# Side-chain swaps in a minibinder for flavin reductase

The target was a flavin reductase from Actinomycetota, possibly a single domain of the full protein.

Target sequence: MIGRMVAPDELRGLMRHWPHGVSVLTVDFEGNRMGVTVSSLVSLSLDPPLVGVSIGKSASCYEILRRSGAWAVSLLGGDQGELAARFASGRPPIVHWDSVAVHEGQLAPLIDGAVGWIEATTRAEHDAGDHTFFIGDVVAIEHGHAKSALMYRESTYHRL

The starting minibinder, 63 residues long: NYSEEARQEAKEFMAEQMALRGMPFSQEDFDIIFNAAANKNPGISDEEFLKRYRKMFLKSFGV

Backbone model:
Amino acid sequence: MIGRMVAPDELRGLMRHWPHGVSVLTVDFEGNRMGVTVSSLVSLSLDPPLVGVSIGKSASCYEILRRSGAWAVSLLGGDQGELAARFASGRPPIVHWDSVAVHEGQLAPLIDGAVGWIEATTRAEHDAGDHTFFIGDVVAIEHGHAKSALMYRESTYHRL
Amino acid sequence: NYSEEARQEAKEFMAEQMALRGMPFSQEDFDIIFNAAANKNPGISDEEFLKRYRKMFLKSFGV
């Protein structure tokens, strides 16, 4: 199949139809808090307990995430679409956090109102083209009280 | 609370920093950031405020 490649827009167009759970990955490194909306959270292993996330190399939090080696994921509730859009934006970090309620986890701030939270330490980093895939050892879990989950499909956030 | 000159300097600083990072400047974002800094720092000089504003802004980017 020499010379045949799927164009980036073709892949993006197909994946737009696939429903994704929505999370915000957060880090706190030496007092610097950053967050980024991800739809790439995946459960990888139960024993040992591992999760994975794909993070773009151009994301503003990318370098802090690598230096920290410790992060959290807030599994967003169905009413948190505006918050998800904010942390997905290229707006300055101060704007991302404006009026966002959090509680402190062991490793990073946890966004209130979520379905639940995962805290992890980086086990491995794997090059994935324009992204790095981070494998995390799950070191803490907390269940939240949100009655619904947030889904991303067709470039739009949906309450599930 | 702060002079128009101080506000303009803060705005120019933000615009420069956003340009260096290849990020768009937004008046709405500037207003949010400036007002947050001003609310946290009442009753100081324009010069001292601008020093704190610039430090806060850079720290938010992990610098």
């Amino acid at each position: 199949m020499i010379g045949r490649m799927v164009a980036p827009d073709e892949l993006r167009g197909l994946m737009r139809h696939w429903p994704h759970g929505v999370s915000v990955l957060t880090v706190d490194f030496e007092g610097n808090r950053m967050g980024v909306t991800v739809s790439s959270l995946v459960s990888l292993s139960l024993d040992p307990p591992l999760v994975g996330v794909s993070i773009g190399k151009s994301a503003s939090c990318y370098e802090i995430l690598r230096r920290s080696g410790a992060w959290a994921v807030s599994l967003l509730g169905g009413d948190q679409g505006e918050l998800a859009a904010r942390f997905a934006s290229g707006r300055p970090p101060i704007v991302h956090w404006d009026s966002v309620a959090v509680h402190e986890g062991q490793l990073a701030p946890l966004i209130d109102g979520a379905v639940g939270w995962i805290e992890a330490t980086t086990r491995a980093e794997h090059d994935a083209g324009d992204h790095t895939f981070f494998i995390g050892d799950v070191v803490a879990i907390e269940h939240g009280h949100a009655k619904s989950a947030l889904m991303y499909r067709e470039s739009t956030y949906h309450r599930l | 609370n702060y002079s128009e000159e101080a506000r303009q300097e803060a705005k120019e600083f933000m615009a420069e920093q956003m340009a260096l990072r290849g990020m768009p400047f937004s008046q709405e974002d500037f207003d949010i950031i400036f007002n947050a800094a001003a609310n946290k720092n009442p009753g100081i000089s324009d010069e001292e405020f601008l020093k704190r504003y610039r430090k806060m802004f850079l720290k938010s980017f992990g610098v």

The site centred on a target loop, Gly90 to Pro92, and the helical stretch after it, Pro93 to Val95. This largely nonpolar patch was flanked by the charged target residues Arg91 and Asp98. The binder approached it with side chains from three helices.

All structures and binding outcomes here came from computation, and none was measured in an experiment. Each round made a swap in the binder and compared the variant with the baseline, meaning the best design up to that point.

## Round 1: I33K

I33K likely disfavored complex formation, and by a large margin. Binder Ile33, on helix 2, had rested against target Pro92, Ile94 and Val95, whereas the lysine variant could not be placed reliably on the target. Burying a charge among nonpolar groups is costly, which probably explained the loss. The starting design remained the baseline.

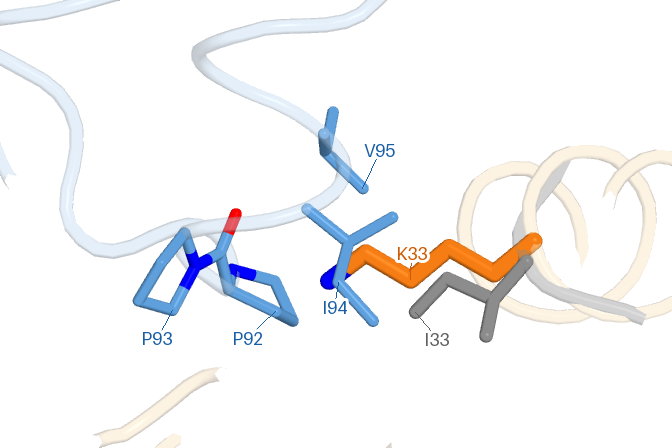
I33K laid onto the earlier design's pose, with the old side chain gray, the new one orange, and target Pro92, Pro93, Ile94 and Val95 blue. Dashes in these pictures mark polar contacts in a single prediction; the text counts only contacts that most of the models share.

## Round 2: N1S

The short version for N1S: likely no change in binding. Neither asparagine nor serine at the binder's N-terminus made steady contact with the target. Elsewhere, binder Lys59 gained a contact with target Asn32, to no evident benefit, and the swap was not kept.

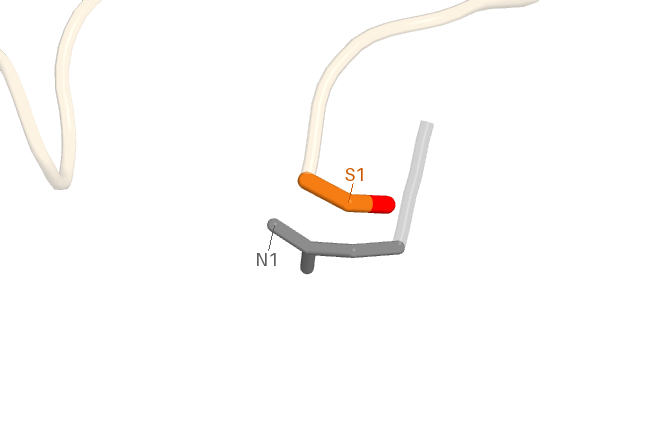
N1S, with no target residue near enough to be drawn.

## Round 3: D29Y

With D29Y, predicted binding weakened. Binder Asp29, on helix 2, had formed a salt bridge with target Arg91 while also touching Pro92 and Val95. The tyrosine variant had no dependable bound position. The lost charge, the added bulk or both could have been responsible, and Asp29 stayed.

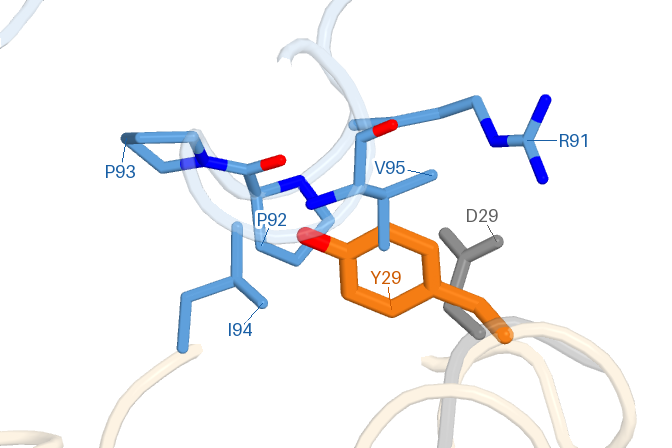
D29Y laid onto the earlier design's pose, beside target Arg91 through Val95.

## Round 4: D29A

One would have expected the D29A variant to bind the target more weakly than the baseline. Alanine could not reproduce the salt bridge from binder Asp29 to target Arg91, and the modelled complex became uncertain. Since a small side chain also fared poorly, crowding alone seemed an unlikely explanation at this position. The baseline was unchanged.

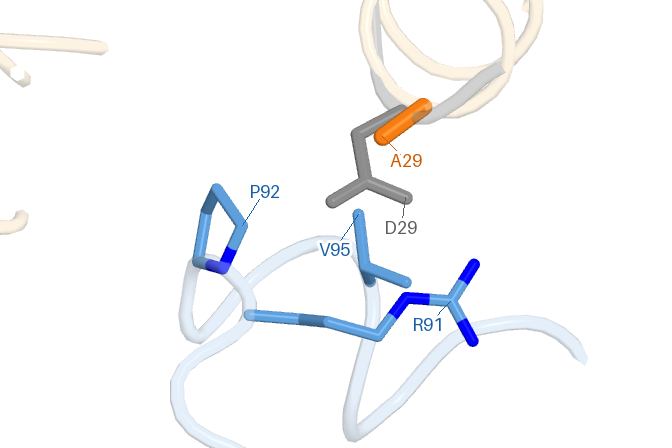
D29A laid onto the earlier design's pose, near target Arg91, Pro92 and Val95.

## Round 5: M18D

M18D likely disfavored complex formation. Binder Met18 had reached from helix 1 to the ring of target Pro92, but with aspartate no convincing arrangement emerged. A short, charged side chain was presumably a poor substitute for a long, flexible, nonpolar one against proline. Met18 was retained.

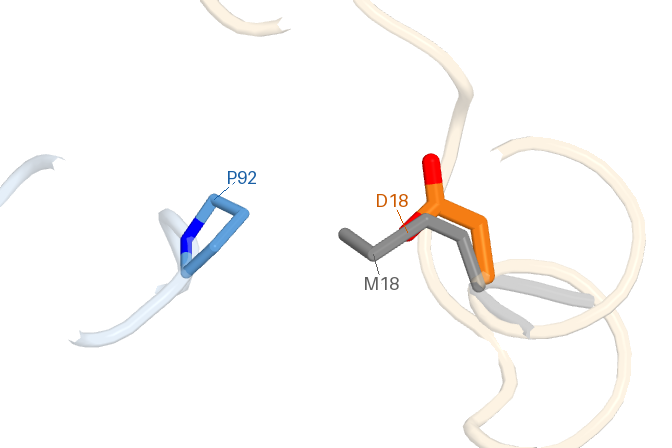
M18D laid onto the earlier design's pose, next to target Pro92.

## Round 6: S60G

In brief, S60G likely meant worse binding. Binder Ser60, on helix 3, had lain against target Ile94, and the glycine variant's placement was unresolved. Removing the side chain may have sacrificed that contact and also loosened the helix, because glycine allows the backbone more freedom. The swap was set aside.

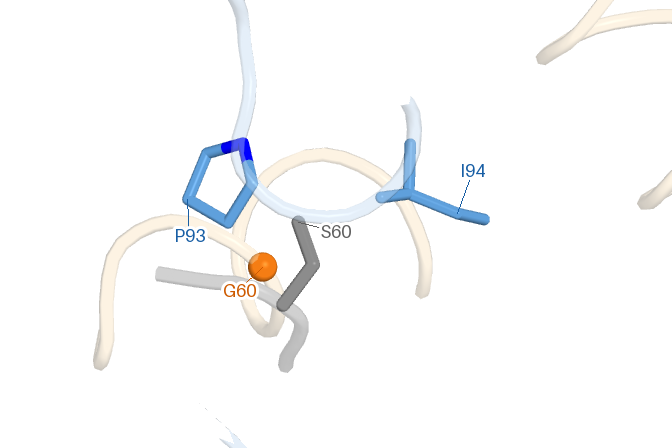
S60G beside target Pro93 and Ile94.

## Round 7: A36Y

With A36Y, predicted binding improved. Binder Ala36, on helix 2, had made no lasting contact with the target, whereas tyrosine reached target Ile94. The broad aromatic ring probably covered nonpolar surface that lay beyond the reach of a methyl group. A36Y became part of the baseline.

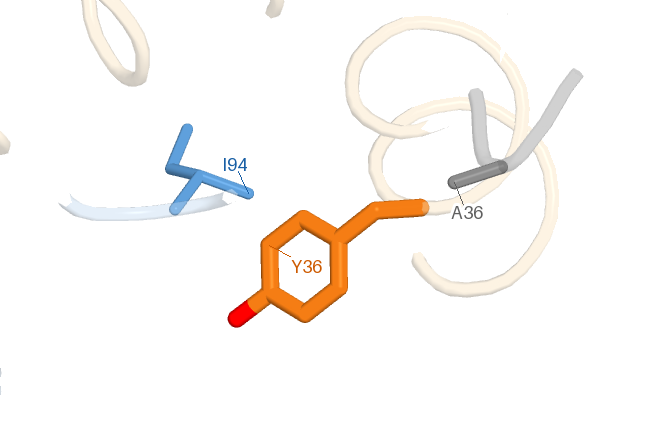
A36Y beside target Ile94.

## Round 8: G62K

The G62K variant was expected to bind far more weakly than the baseline. Binder Gly62, in the C-terminal loop, had only grazed target Ile64, and the lysine variant found no well-defined fit. So light a contact did not explain so large a loss. Glycine may have permitted a backbone shape or a close approach that lysine could not, and it was retained.

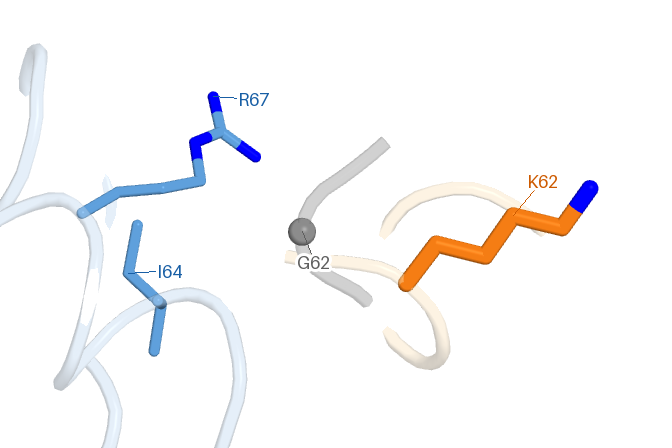
G62K near target Ile64 and Arg67.

## Round 9: I33V

I33V likely favored complex formation. Binder Ile33 had touched target Pro92, Ile94 and Val95, while valine in this model kept only Ile94. Elsewhere, binder Met23 now met target Gly90, and binder Phe57 met target Pro92.

Valine is nonpolar and branched like isoleucine but has one carbon fewer. Unlike the earlier lysine, it preserved the chemistry of the position, and its smaller size may have let other side chains settle closer. I33V joined A36Y in the baseline.

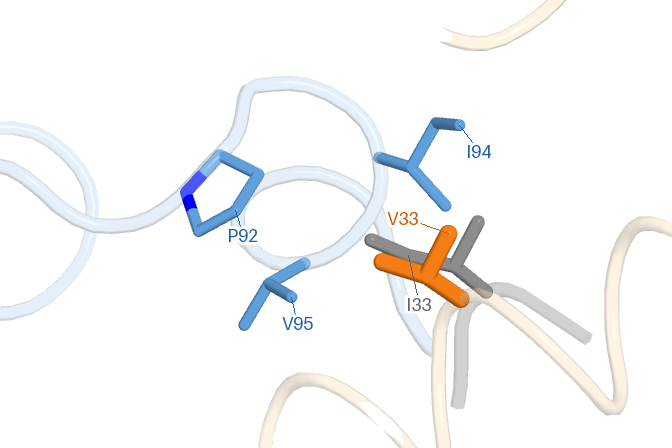
I33V with target Pro92, Ile94 and Val95.

## Round 10: D29W

The short version for D29W: likely much worse binding. The salt bridge from binder Asp29 to target Arg91 was no longer possible, and the variant lacked a trustworthy bound structure. Tryptophan's large ring system may also have been hard to fit beside target Pro92 and Val95. The baseline stood.

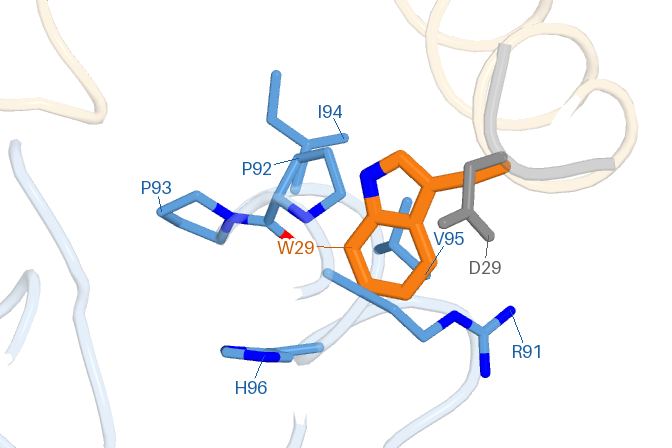
D29W laid onto the earlier design's pose, alongside target Arg91 through His96.

## Round 11: D29N

With D29N, predicted binding weakened sharply. Binder Asp29 had paired with target Arg91, but the asparagine variant could not be positioned with any certainty. Asparagine is nearly the same size and shape as aspartate but neutral, so this was the cleanest comparison at the position. Together with tyrosine, alanine and tryptophan, it pointed to the negative charge as the important feature. Asp29 again stayed.

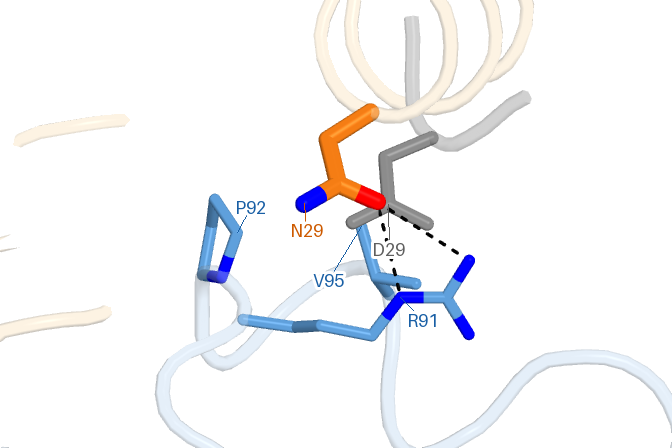
D29N with target Arg91, Pro92 and Val95.

## Round 12: F61Y

One would have expected the F61Y variant to bind the target much more tightly than the baseline. At binder position 61, on helix 3, both phenylalanine and tyrosine lay against target Pro92 and Pro93, a pairing that suits flat aromatic rings.

Those unchanged contacts did not account for the gain. The added hydroxyl might have found a favorable polar environment, although no specific hydrogen bond was identified. F61Y was carried forward with I33V+A36Y.

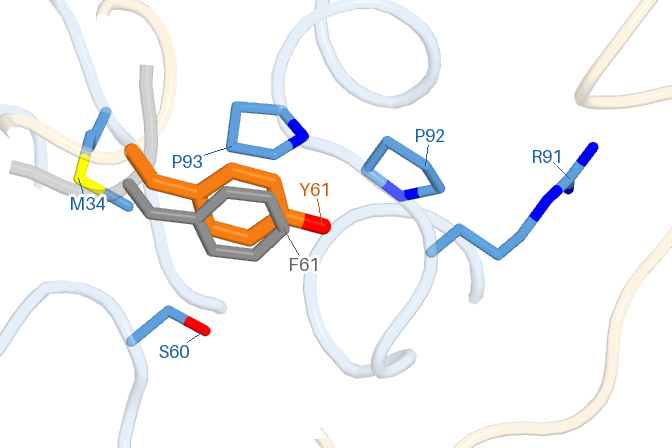
F61Y among target Met34, Ser60, Arg91, Pro92 and Pro93.

## Round 13: Y61N

Y61N likely disfavored complex formation strongly. Binder Tyr61 had covered target Pro92 and Pro93, whereas asparagine retained only Pro93. New contacts from binder Met14 to target Pro92 and from binder Met56 to target Ile94 did not compensate. A polar group without the ring was apparently insufficient, and Tyr61 remained.

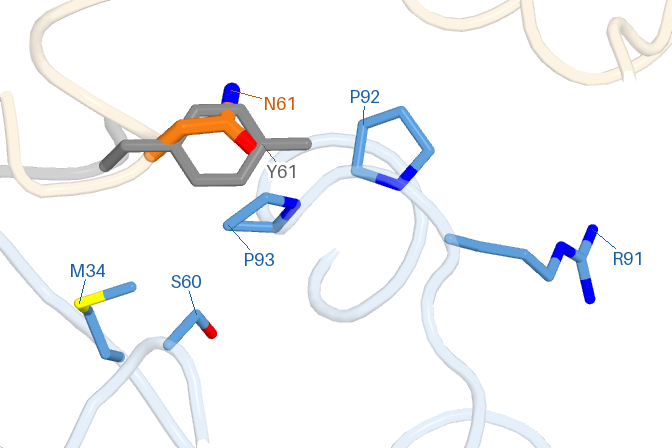
Y61N among target Met34, Ser60, Arg91, Pro92 and Pro93.

## Round 14: N41F

In short, N41F likely made no difference to binding. Position 41 lay in a binder loop, where neither residue engaged the target consistently. Binder Met56 picked up a contact with target Ile94, without apparent effect. An aromatic ring seemed to offer little where it had no target surface to cover, and the swap was dropped.

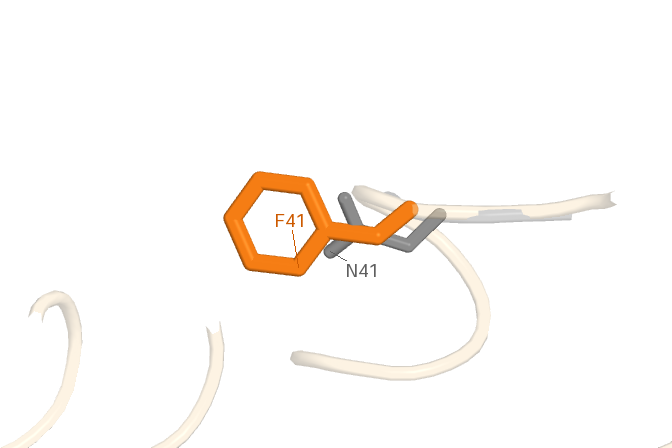
N41F, with no target residue close enough to appear.

## Round 15: M23A

With M23A, predicted binding held about steady. Binder Met23, in a loop, had leaned on target Gly90, which alanine merely brushed. That contact therefore probably contributed little, a reminder that touching the target need not make a residue important. The baseline kept Met23.

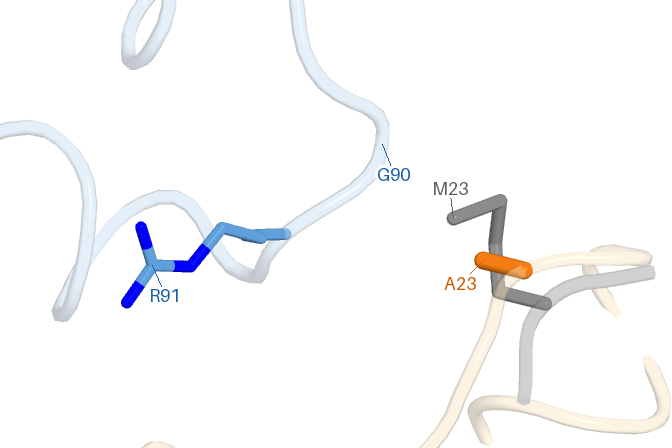
M23A near target Gly90 and Arg91.

## Round 16: Y61L

The Y61L variant was expected to bind more weakly than the baseline. Where binder Tyr61 had rested on target Pro92 and Pro93, leucine only skimmed those prolines and target Met34. Binder Pro24 replaced Met23 against target Gly90, and binder Met56 met target Ile94. Nonpolar character alone apparently could not stand in for a flat ring, and Tyr61 was kept.

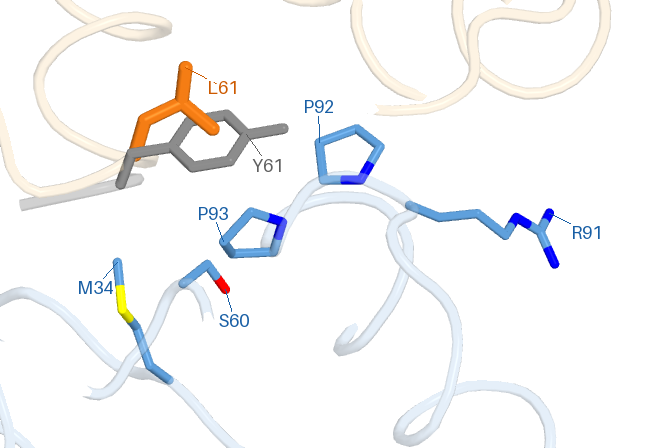
Y61L among target Met34, Ser60, Arg91, Pro92 and Pro93.

## What the target asked of a binder

The best design overall was I33V+A36Y+F61Y. Its predicted binding was far better than that of the starting design, and its interface was modelled with confidence.

Final sequence: NYSEEARQEAKEFMAEQMALRGMPFSQEDFDIVFNYAANKNPGISDEEFLKRYRKMFLKSYGV

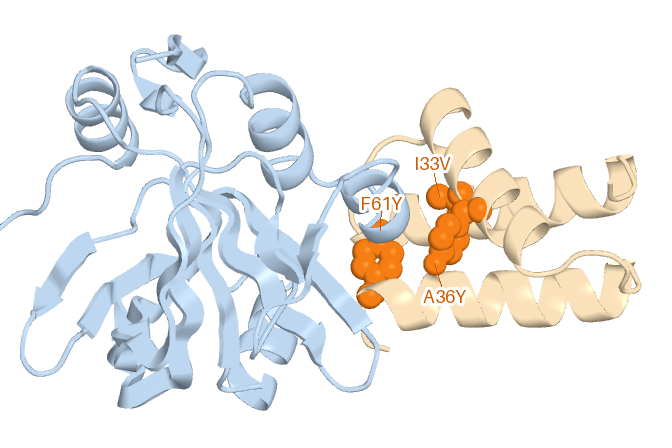
The whole final complex, with the target pale blue, the binder pale orange and the side chains of I33V+A36Y+F61Y as orange spheres.

The predictions favored a binder that covered the target's nonpolar stretch from Pro92 to Val95 and offered a negative charge to target Arg91. Binder Asp29 supplied that charge. Against the target prolines, the preferred binder residues were a nonpolar Met18 and an aromatic ring at position 61, with tyrosine well ahead of phenylalanine. Around target Ile94, they were a compact nonpolar valine at 33, a long-reaching tyrosine at 36, and serine rather than glycine at 60.

The binder changes to avoid, by the same predictions, were neutralizing position 29, putting a charge at 18 or 33, removing the ring at 61, and replacing Gly62 with lysine. The swaps tried at binder positions 1, 23 and 41 mattered little. What the models rewarded was a close fit over the target's prolines and isoleucine, with the neighboring salt bridge intact.